A nanobody against a Hansschlegelia response regulator

The starting design is a nanobody (VHH) modelled against a mainly helical face of a DNA-binding NarL/FixJ family response regulator from Hansschlegelia. All structures and effects described here come from computation, not experiment.

Target, possibly a single domain of the protein: MRVLILEDQAIVGLEVEAIVRARLPGATVTLAATIREGRDVARGTVDLALLDIDVADGKTYELASDLDRAGARVIFVSGSTRADTPQGLTHLAFISKPFSHFEIVRAIEEACAEAPRARRTEDL

Starting binder: QVQLQESGGGLVQAGGSLRLSCTTSGLTSSTLFISWFRQAPGEEREFVGAIFLSYDRTDYADSVKGRFTISRDNAKNTFYLQMNSLKTEDTAVYYCAAFGESDDIAGYLIYYWGQGTQVTVSS

A model of the two together, with the target as the first chain:
């Protein structure tokens, strides 16, 4: 399983990485600090993405939409309000900062366990 | 319970080197990483670097990358921060911390903090 974490605050990114690796010990985890870096990772396969909304080079909404369409499970982890979420992305999981470990673990478990995921190129 | 105690702080001239120690007890498989932070007077606490306990991964703040190195001695339950090419801007109280599951609240991750050690870099 390939996991993208997009967070421009280094210590927050490490905390999320630690939680992901503890819950998904076989995962390949990539940290990105910018949308540009996140898009570079997204050129490959991404199964799960945990995205801050506001980072140094803008908002991650378009990247989230692209990842969702490509079949990745996308979770927002943000200090922004979910009320600002674009209409097409309101189905995505949203975790408010500051977050508990429990909230992150539960979101990962729900994203990974809800349905056997076929690649989105073979959509329903 | 996880406990941490820093030592090795002191006064050093700019360009010099210093090694801090973080002696730990009570680390478990639920401890995810050991990190170093620093705080200068009037400033917020700043991330310096971390070492993950379950796999060989370290990370550093940009301001110290290439100058500071974290290492561990499993036999002594001790983590080190080797600080080279010190600058006056590195003057701070340095804290080591463990990030892991709380002994008191199952399923919660918290930081366990040491008491800190003062590093002063003179010009």
């Amino acid at each position: 399983m390939r996991v993208l974490i997009l967070e421009d605050q280094a210590i927050v990114g490490l905390e999320v990485e630690a939680i992901v690796r503890a819950r998904l010990p076989g995962a390949t985890v990539t940290l990105a600090a910018t949308i540009r870096e996140g898009r570079d990772v997204a050129r490959g396969t991404v199964d799960l993405a945990l995205l801050d909304i506001d980072v140094a080079d803008g908002k991650t909404y378009e990247l989230a939409s692209d990842l969702d369409r490509a079949g990745a499970r996308v979770i927002f982890v943000s200090g922004s309000t979910r009320a600002d979420t674009p209409q097409g992305l309101t189905h995505l999981a949203f975790i408010s900062k500051p977050f508990s470990h429990f909230e992150i673990v539960r979101a990962i478990e729900e994203a990974c366990a809800e349905a056997p995921r076929a690649r989105r190129t073979e959509d329903l | 319970q996880v406990q941490l105690q820093e030592s090795g702080g002191g006064l050093v001239q700019a360009g010099g080197s210093l090694r801090l120690s973080c002696t730990t007890s009570g680390l478990t498989s639920s401890t995810l990483f050991i990190s170093w932070f620093r705080q200068a007077p009037g400033e917020e606490r700043e991330f310096v670097g971390a070492i993950f306990l379950s796999y060989d991964r370290t990370d550093y703040a940009d301001s110290v990358k290439g100058r500071f190195t974290i290492s561990r001695d499993n036999a002594k339950n001790t983590f080190y921060l080797q600080m080279n090419s010190l600058k006056t801007e590195d003057t701070a109280v340095y804290y080591c911390a463990a990030f892991g599951e709380s002994d008191d609240i199952a399923g919660y991750l918290i930081y366990y903090w040491g008491q800190g050690t003062q590093v002063t870099v003179s010009s």

Numbering is sequential along each chain, not by an antibody scheme. The binder's Leu32, Phe33, Phe37, Phe47, Phe52 and Phe99 cover the target's Ala10, Ile11, Leu14, Glu15, Glu17 and Ala18. In CDR2, Tyr55 and Arg57 meet the target's Arg21 and Glu17, while in CDR3, Leu109 and Tyr111 reach its Ile19, His101 and Glu15. Each mutant alters one binder residue of the template, the best design so far.

1. Phe33Arg replaces a CDR1 ring that lies against the target's Ile11, Leu14, Glu15 and Ala18. For this mutant, predicted affinity falls sharply relative to the template. No reliable pose emerges, probably because a charged chain cannot replace a ring on this largely nonpolar patch.

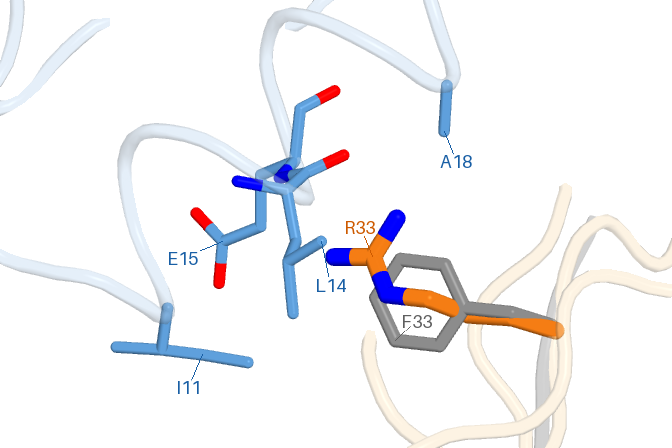
Phe33Arg, laid onto the template's pose by the target's Ile11, Leu14, Glu15 and Ala18, with the old side chain gray, the new one orange and target residues blue. Here and below, any dashes link polar atoms that lie close in one sampled model; the description keeps to bonds found in a majority of the models.

2. Asp59Met changes a CDR2 residue touching the target's Leu14. Modelled binding is essentially unaffected. Methionine reaches the target's Leu31 as well, but the binder's Phe33 loses Ile11, which may cancel the gain. Asp59 stays.

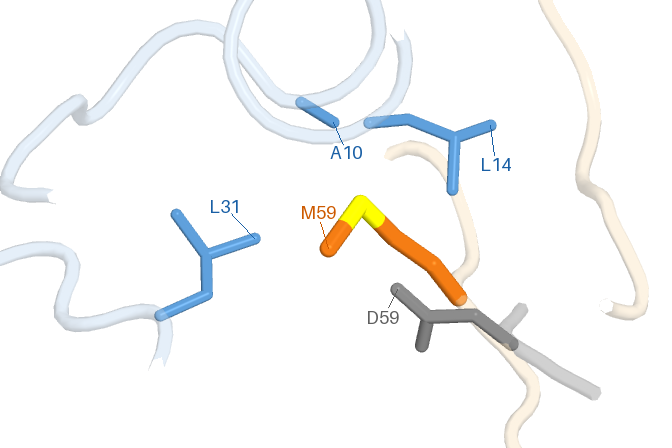
Asp59Met with the target's Ala10, Leu14 and Leu31.

3. Leu109Phe enlarges a CDR3 residue resting on the target's Ile19 and His101. It yields a binder predicted to grip more firmly, and becomes the template. The ring adds the target's Ala22, and the binder's Glu101 gains a salt bridge to the target's Arg23. Fuller nonpolar packing and the new ion pair may both contribute.

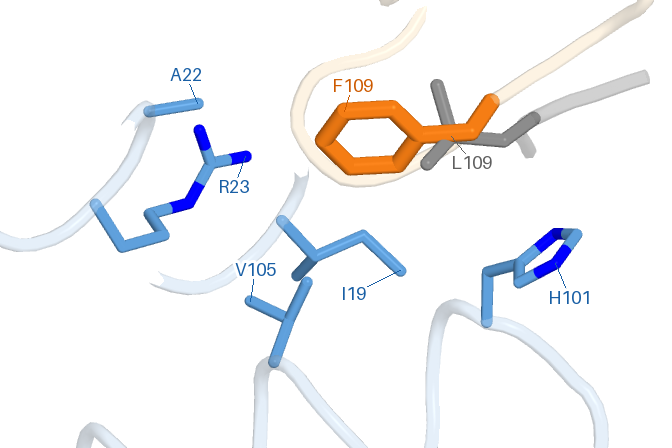
Leu109Phe with the target's Ile19, Ala22, Arg23, His101 and Val105.

4. Ala106Glu alters a CDR3 residue that only grazes the target's Arg23 and Phe102. Should it be made, recognition is expected to continue unaltered. The glutamate merely brushes Arg23, apparently too loosely for the opposite charges to matter. Ala106 stays.

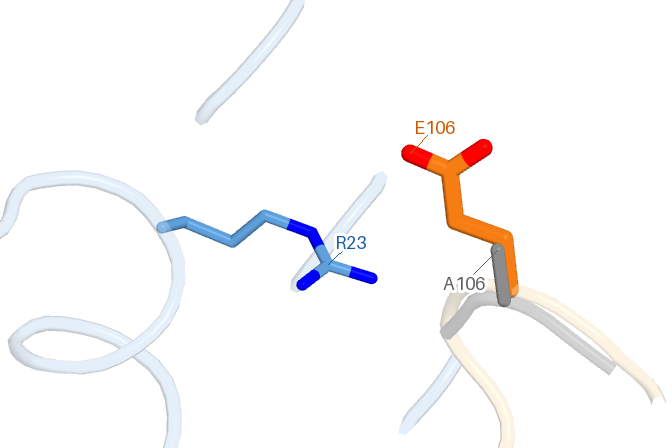
Ala106Glu beside the target's Arg23.

5. Tyr111Val removes a CDR3 side chain that hydrogen-bonds to and lies against the target's Glu15. Computed affinity falls. Valine makes no lasting contact, and the binder's Phe33 and Phe99 both lose the target's Ala18. Despite a few new contacts elsewhere, this suggests that tyrosine also steadies the neighbouring rings.

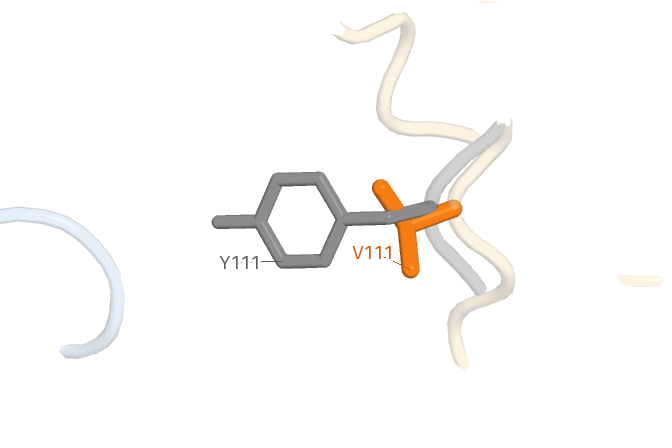
Tyr111Val, with the old binder laid onto the new pose and no target residue near enough to draw.

6. Phe52Arg places a charge in CDR2, where the ring touches the target's Leu14 and Ala18. Predicted binding improves, and this mutant becomes the template. Arg52 keeps Leu14 and takes over the salt bridge to the target's Glu17 from the binder's Arg57, although Phe33 and Asp59 each lose a contact. Arginine probably suits this boundary because its hydrocarbon stem can cover leucine while its tip pairs with the acid.

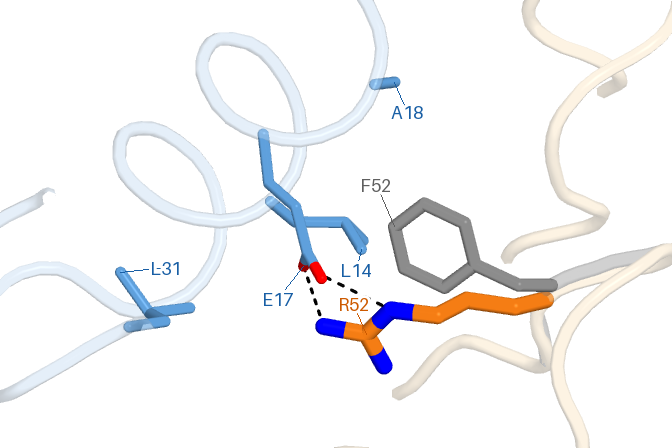
Phe52Arg with the target's Leu14, Glu17, Ala18 and Leu31.

7. Phe99Pro replaces a CDR3 ring that now spans the target's Glu15, Ala18, Ile19 and His101. The resulting binder is predicted to grip far less firmly. Proline holds no steady contact and the pose shifts: the binder's Phe109 moves onto Glu15 and Ala18, Phe33 loses both, and the salt bridge to the target's Arg23 breaks. Losing the ring probably empties a central space, and proline may also distort the loop.

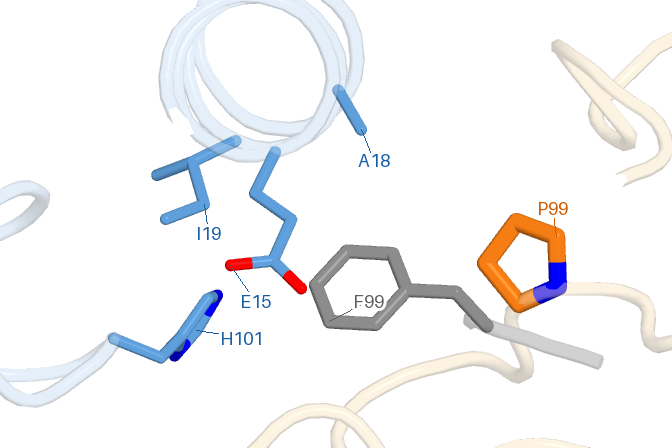
Phe99Pro with the target's Glu15, Ala18, Ile19 and His101.

8. Ala106Glu returns on the template carrying Arg52, where the alanine just skims the target's Arg23. Recognition is expected to remain about the same. This time glutamate forms a salt bridge with Arg23, which the binder's Phe109 also touches. An ion pair at the edge may barely repay the cost of shedding water. Ala106 stays.

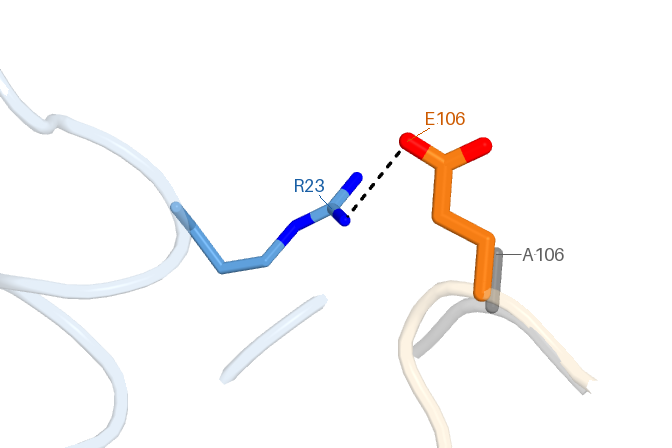
Ala106Glu on the Arg52 template, beside the target's Arg23.

9. Leu32Tyr changes a CDR1 residue lying on the target's Ala18 and Ala22. Predicted affinity rises, making this the template. Tyrosine touches the same alanines. The binder's Phe33 regains the target's Ile11 and Arg52 settles closer against Glu17, while Phe99 loses Ile19. The benefit may be indirect, since the contacts of position 32 itself do not explain it.

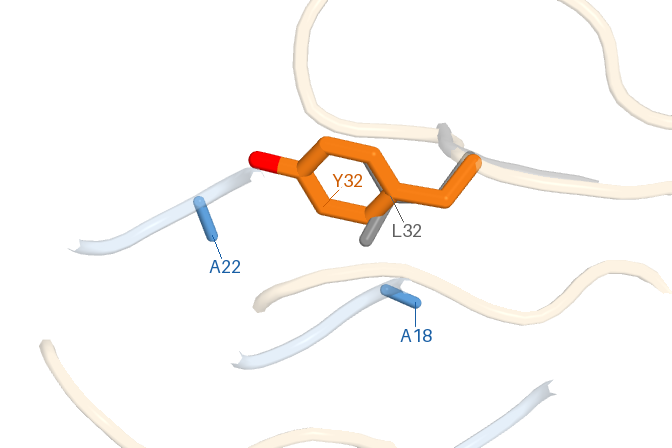
Leu32Tyr with the target's Ala18 and Ala22.

10. Ala50Tyr enlarges a CDR2 residue that scarcely reaches the target's Leu14. Modelled binding suffers badly. Tyrosine contacts Leu14, but the binder's Phe47 and Arg52 both lose it, and Phe33 loses the target's Ala18. The ring likely crowds out neighbours that already serve this patch.

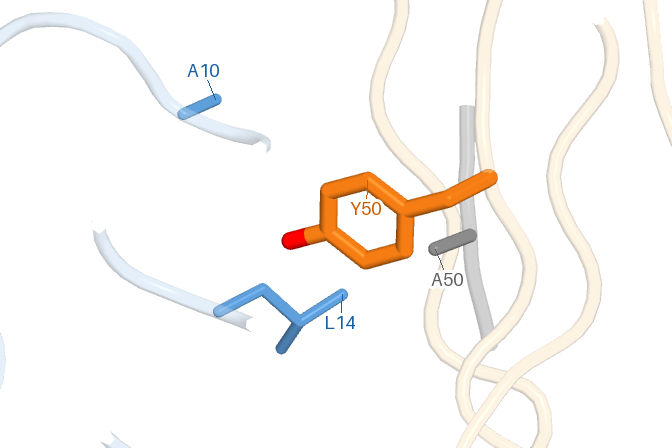
Ala50Tyr with the target's Ala10 and Leu14.

11. Tyr55Ser shortens a CDR2 residue that leans on the target's Arg21 and hydrogen-bonds to it and to Glu17. This gives a binder predicted to grip about as firmly as the template. Serine keeps no regular contact, so those interactions apparently add little. Tyr55 stays.

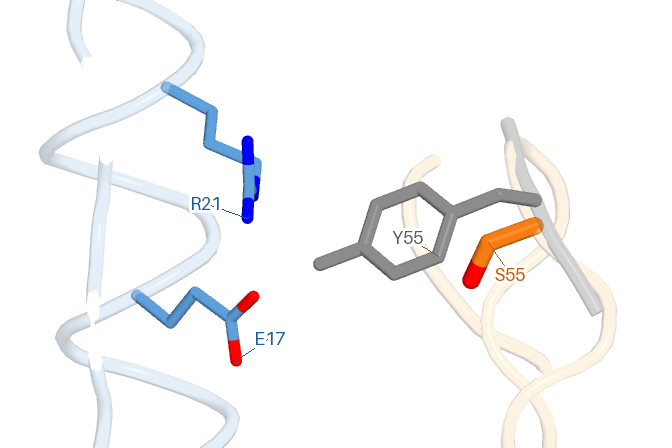
Tyr55Ser with the target's Glu17 and Arg21.

12. Tyr32Val puts a small branched residue where the ring covers the target's Ala18 and Ala22. With this mutation, recognition is expected to deteriorate. Valine retains only Ala18. The binder's Phe33 loses that alanine and Arg52 loses its packing against the target's Leu14 and Glu17, though Asp59 regains Leu14. The harm may come from disturbing these neighbours.

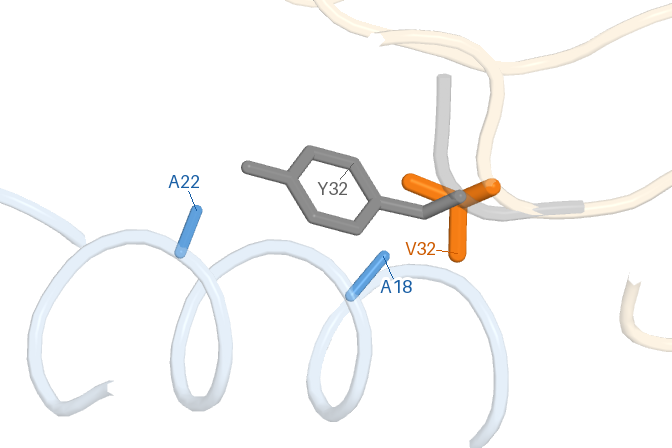
Tyr32Val with the target's Ala18 and Ala22.

13. Tyr55Phe removes just the hydroxyl from the residue that hydrogen-bonds to the target's Glu17 and Arg21. Computed affinity stays level. The ring still rests on Arg21 without either bond, again suggesting that they are worth little more than bonds to water. The template is unchanged.

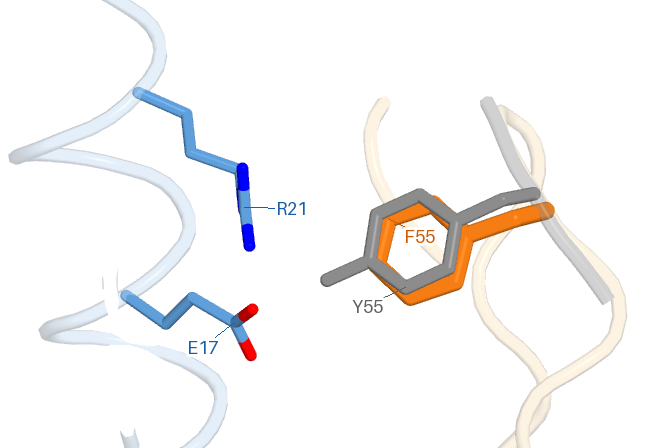
Tyr55Phe with the target's Glu17 and Arg21.

14. Tyr32Phe takes the hydroxyl off the ring over the target's Ala18 and Ala22. Predicted binding is unaffected. Phenylalanine keeps both contacts, so the hydroxyl seems dispensable. Tyr32 stays.

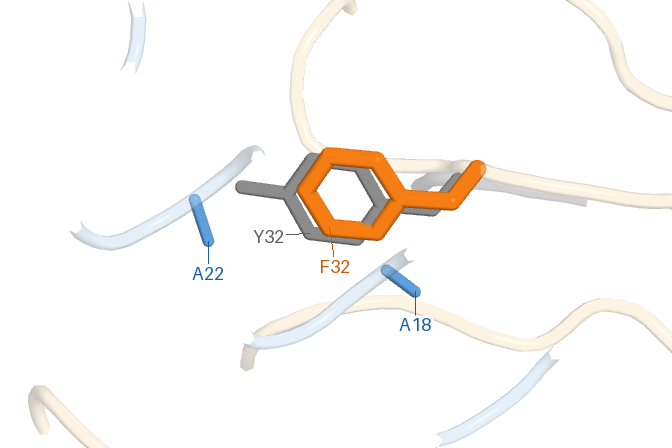
Tyr32Phe with the target's Ala18 and Ala22.

15. Tyr111Arg offers a positive charge in place of the ring and hydroxyl that engage the target's Glu15. It yields a binder predicted to hold far less firmly. A salt bridge to Glu15 forms, but the packing there is lost, as is that of the binder's Arg52 on the target's Glu17. Together with the valine mutant, this suggests that the site needs tyrosine's shape, for which charge is no substitute.

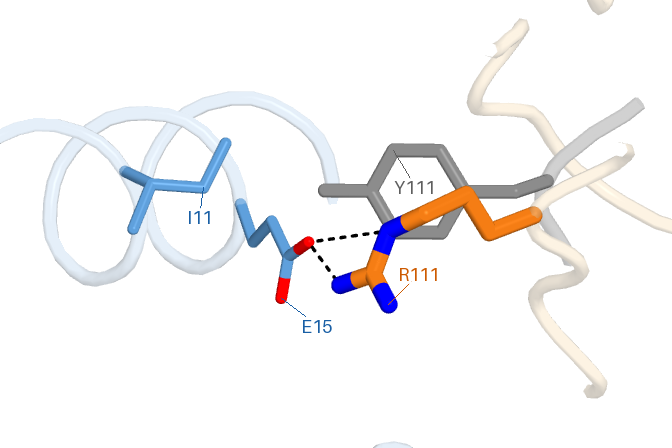
Tyr111Arg with the target's Ile11 and Glu15.

16. Tyr32Ser exchanges the ring on the target's Ala18 and Ala22 for a small polar group. Recognition is expected to continue much as before, although serine hardly reaches Ala18. Size therefore cannot explain why leucine and valine fare worse than tyrosine. Their branched shapes may fit awkwardly, but the contacts leave this unresolved. Tyr32 stays.

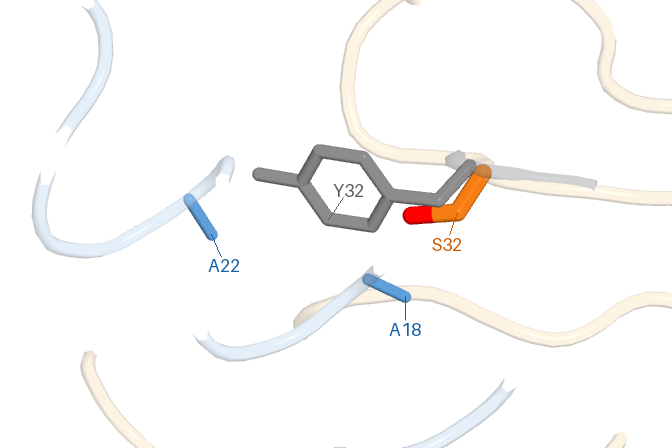
Tyr32Ser with the target's Ala18 and Ala22.

17. Phe99Lys introduces a flexible cation where the ring meets the target's Glu15, Ala18 and His101. Predicted affinity falls steeply, and no dependable pose is found. Even with Glu15 nearby, lysine presumably cannot replace the ring's broad nonpolar face.

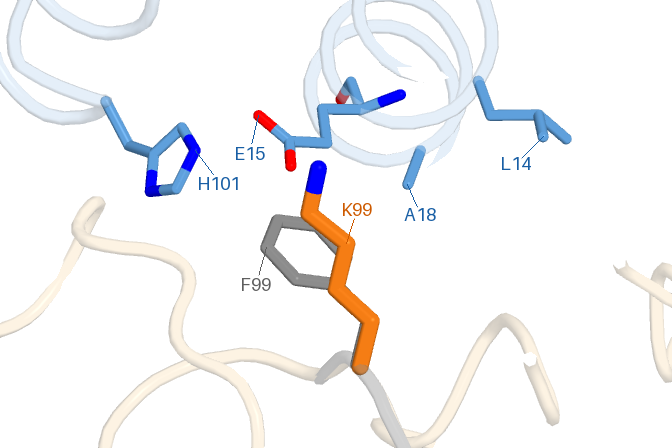
Phe99Lys, laid onto the template's pose by the target's Leu14, Glu15, Ala18 and His101.

18. Phe99Leu keeps a nonpolar residue against the target's Glu15, Ala18 and His101. Modelled binding suffers, though less than with proline or lysine. Leucine touches only Glu15, so hydrophobicity alone seems insufficient without the ring's reach.

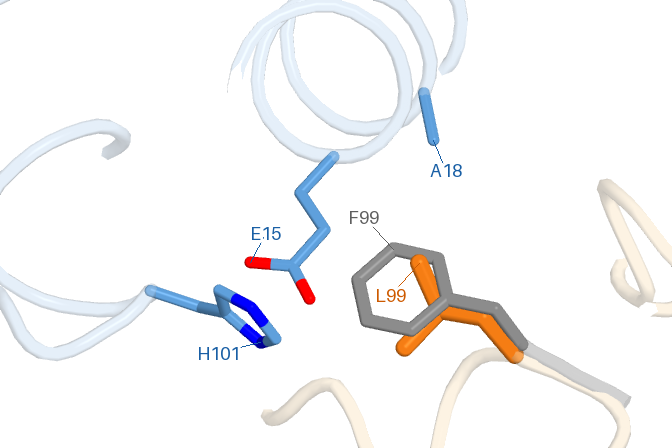
Phe99Leu with the target's Glu15, Ala18 and His101.

The best design is the template from mutant 9, carrying Leu109Phe, Phe52Arg and Leu32Tyr. It is predicted to bind far better than the start, through a confidently modelled interface.

Final binder: QVQLQESGGGLVQAGGSLRLSCTTSGLTSSTYFISWFRQAPGEEREFVGAIRLSYDRTDYADSVKGRFTISRDNAKNTFYLQMNSLKTEDTAVYYCAAFGESDDIAGYFIYYWGQGTQVTVSS

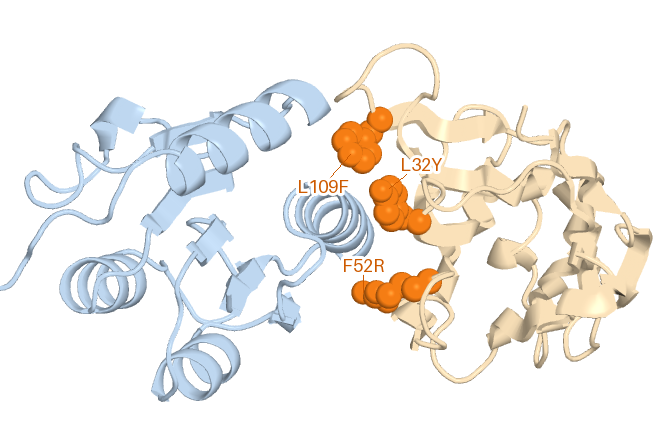
The final complex, with the target pale blue, the binder pale orange and the side chains that differ from the start as orange spheres.

For this target, the predictions favor an aromatic core over its Ile11, Leu14, Glu15 and Ala18. The binder's Phe33, Phe99 and Tyr111 appear to carry that core, flanked by the untested framework residues Phe37 and Phe47. They also favor phenylalanine at binder position 109, against the target's Ile19, Ala22, His101 and Val105, and arginine at position 52, where the target's Leu14 meets Glu17. Binder position 32 accepts tyrosine, phenylalanine or serine better than leucine or valine, while the changes tried at 55, 59 and 106 matter little. The predictions argue against positive charges at binder positions 33, 99 and 111, smaller side chains at 99 and 111, and a bulky ring at 50.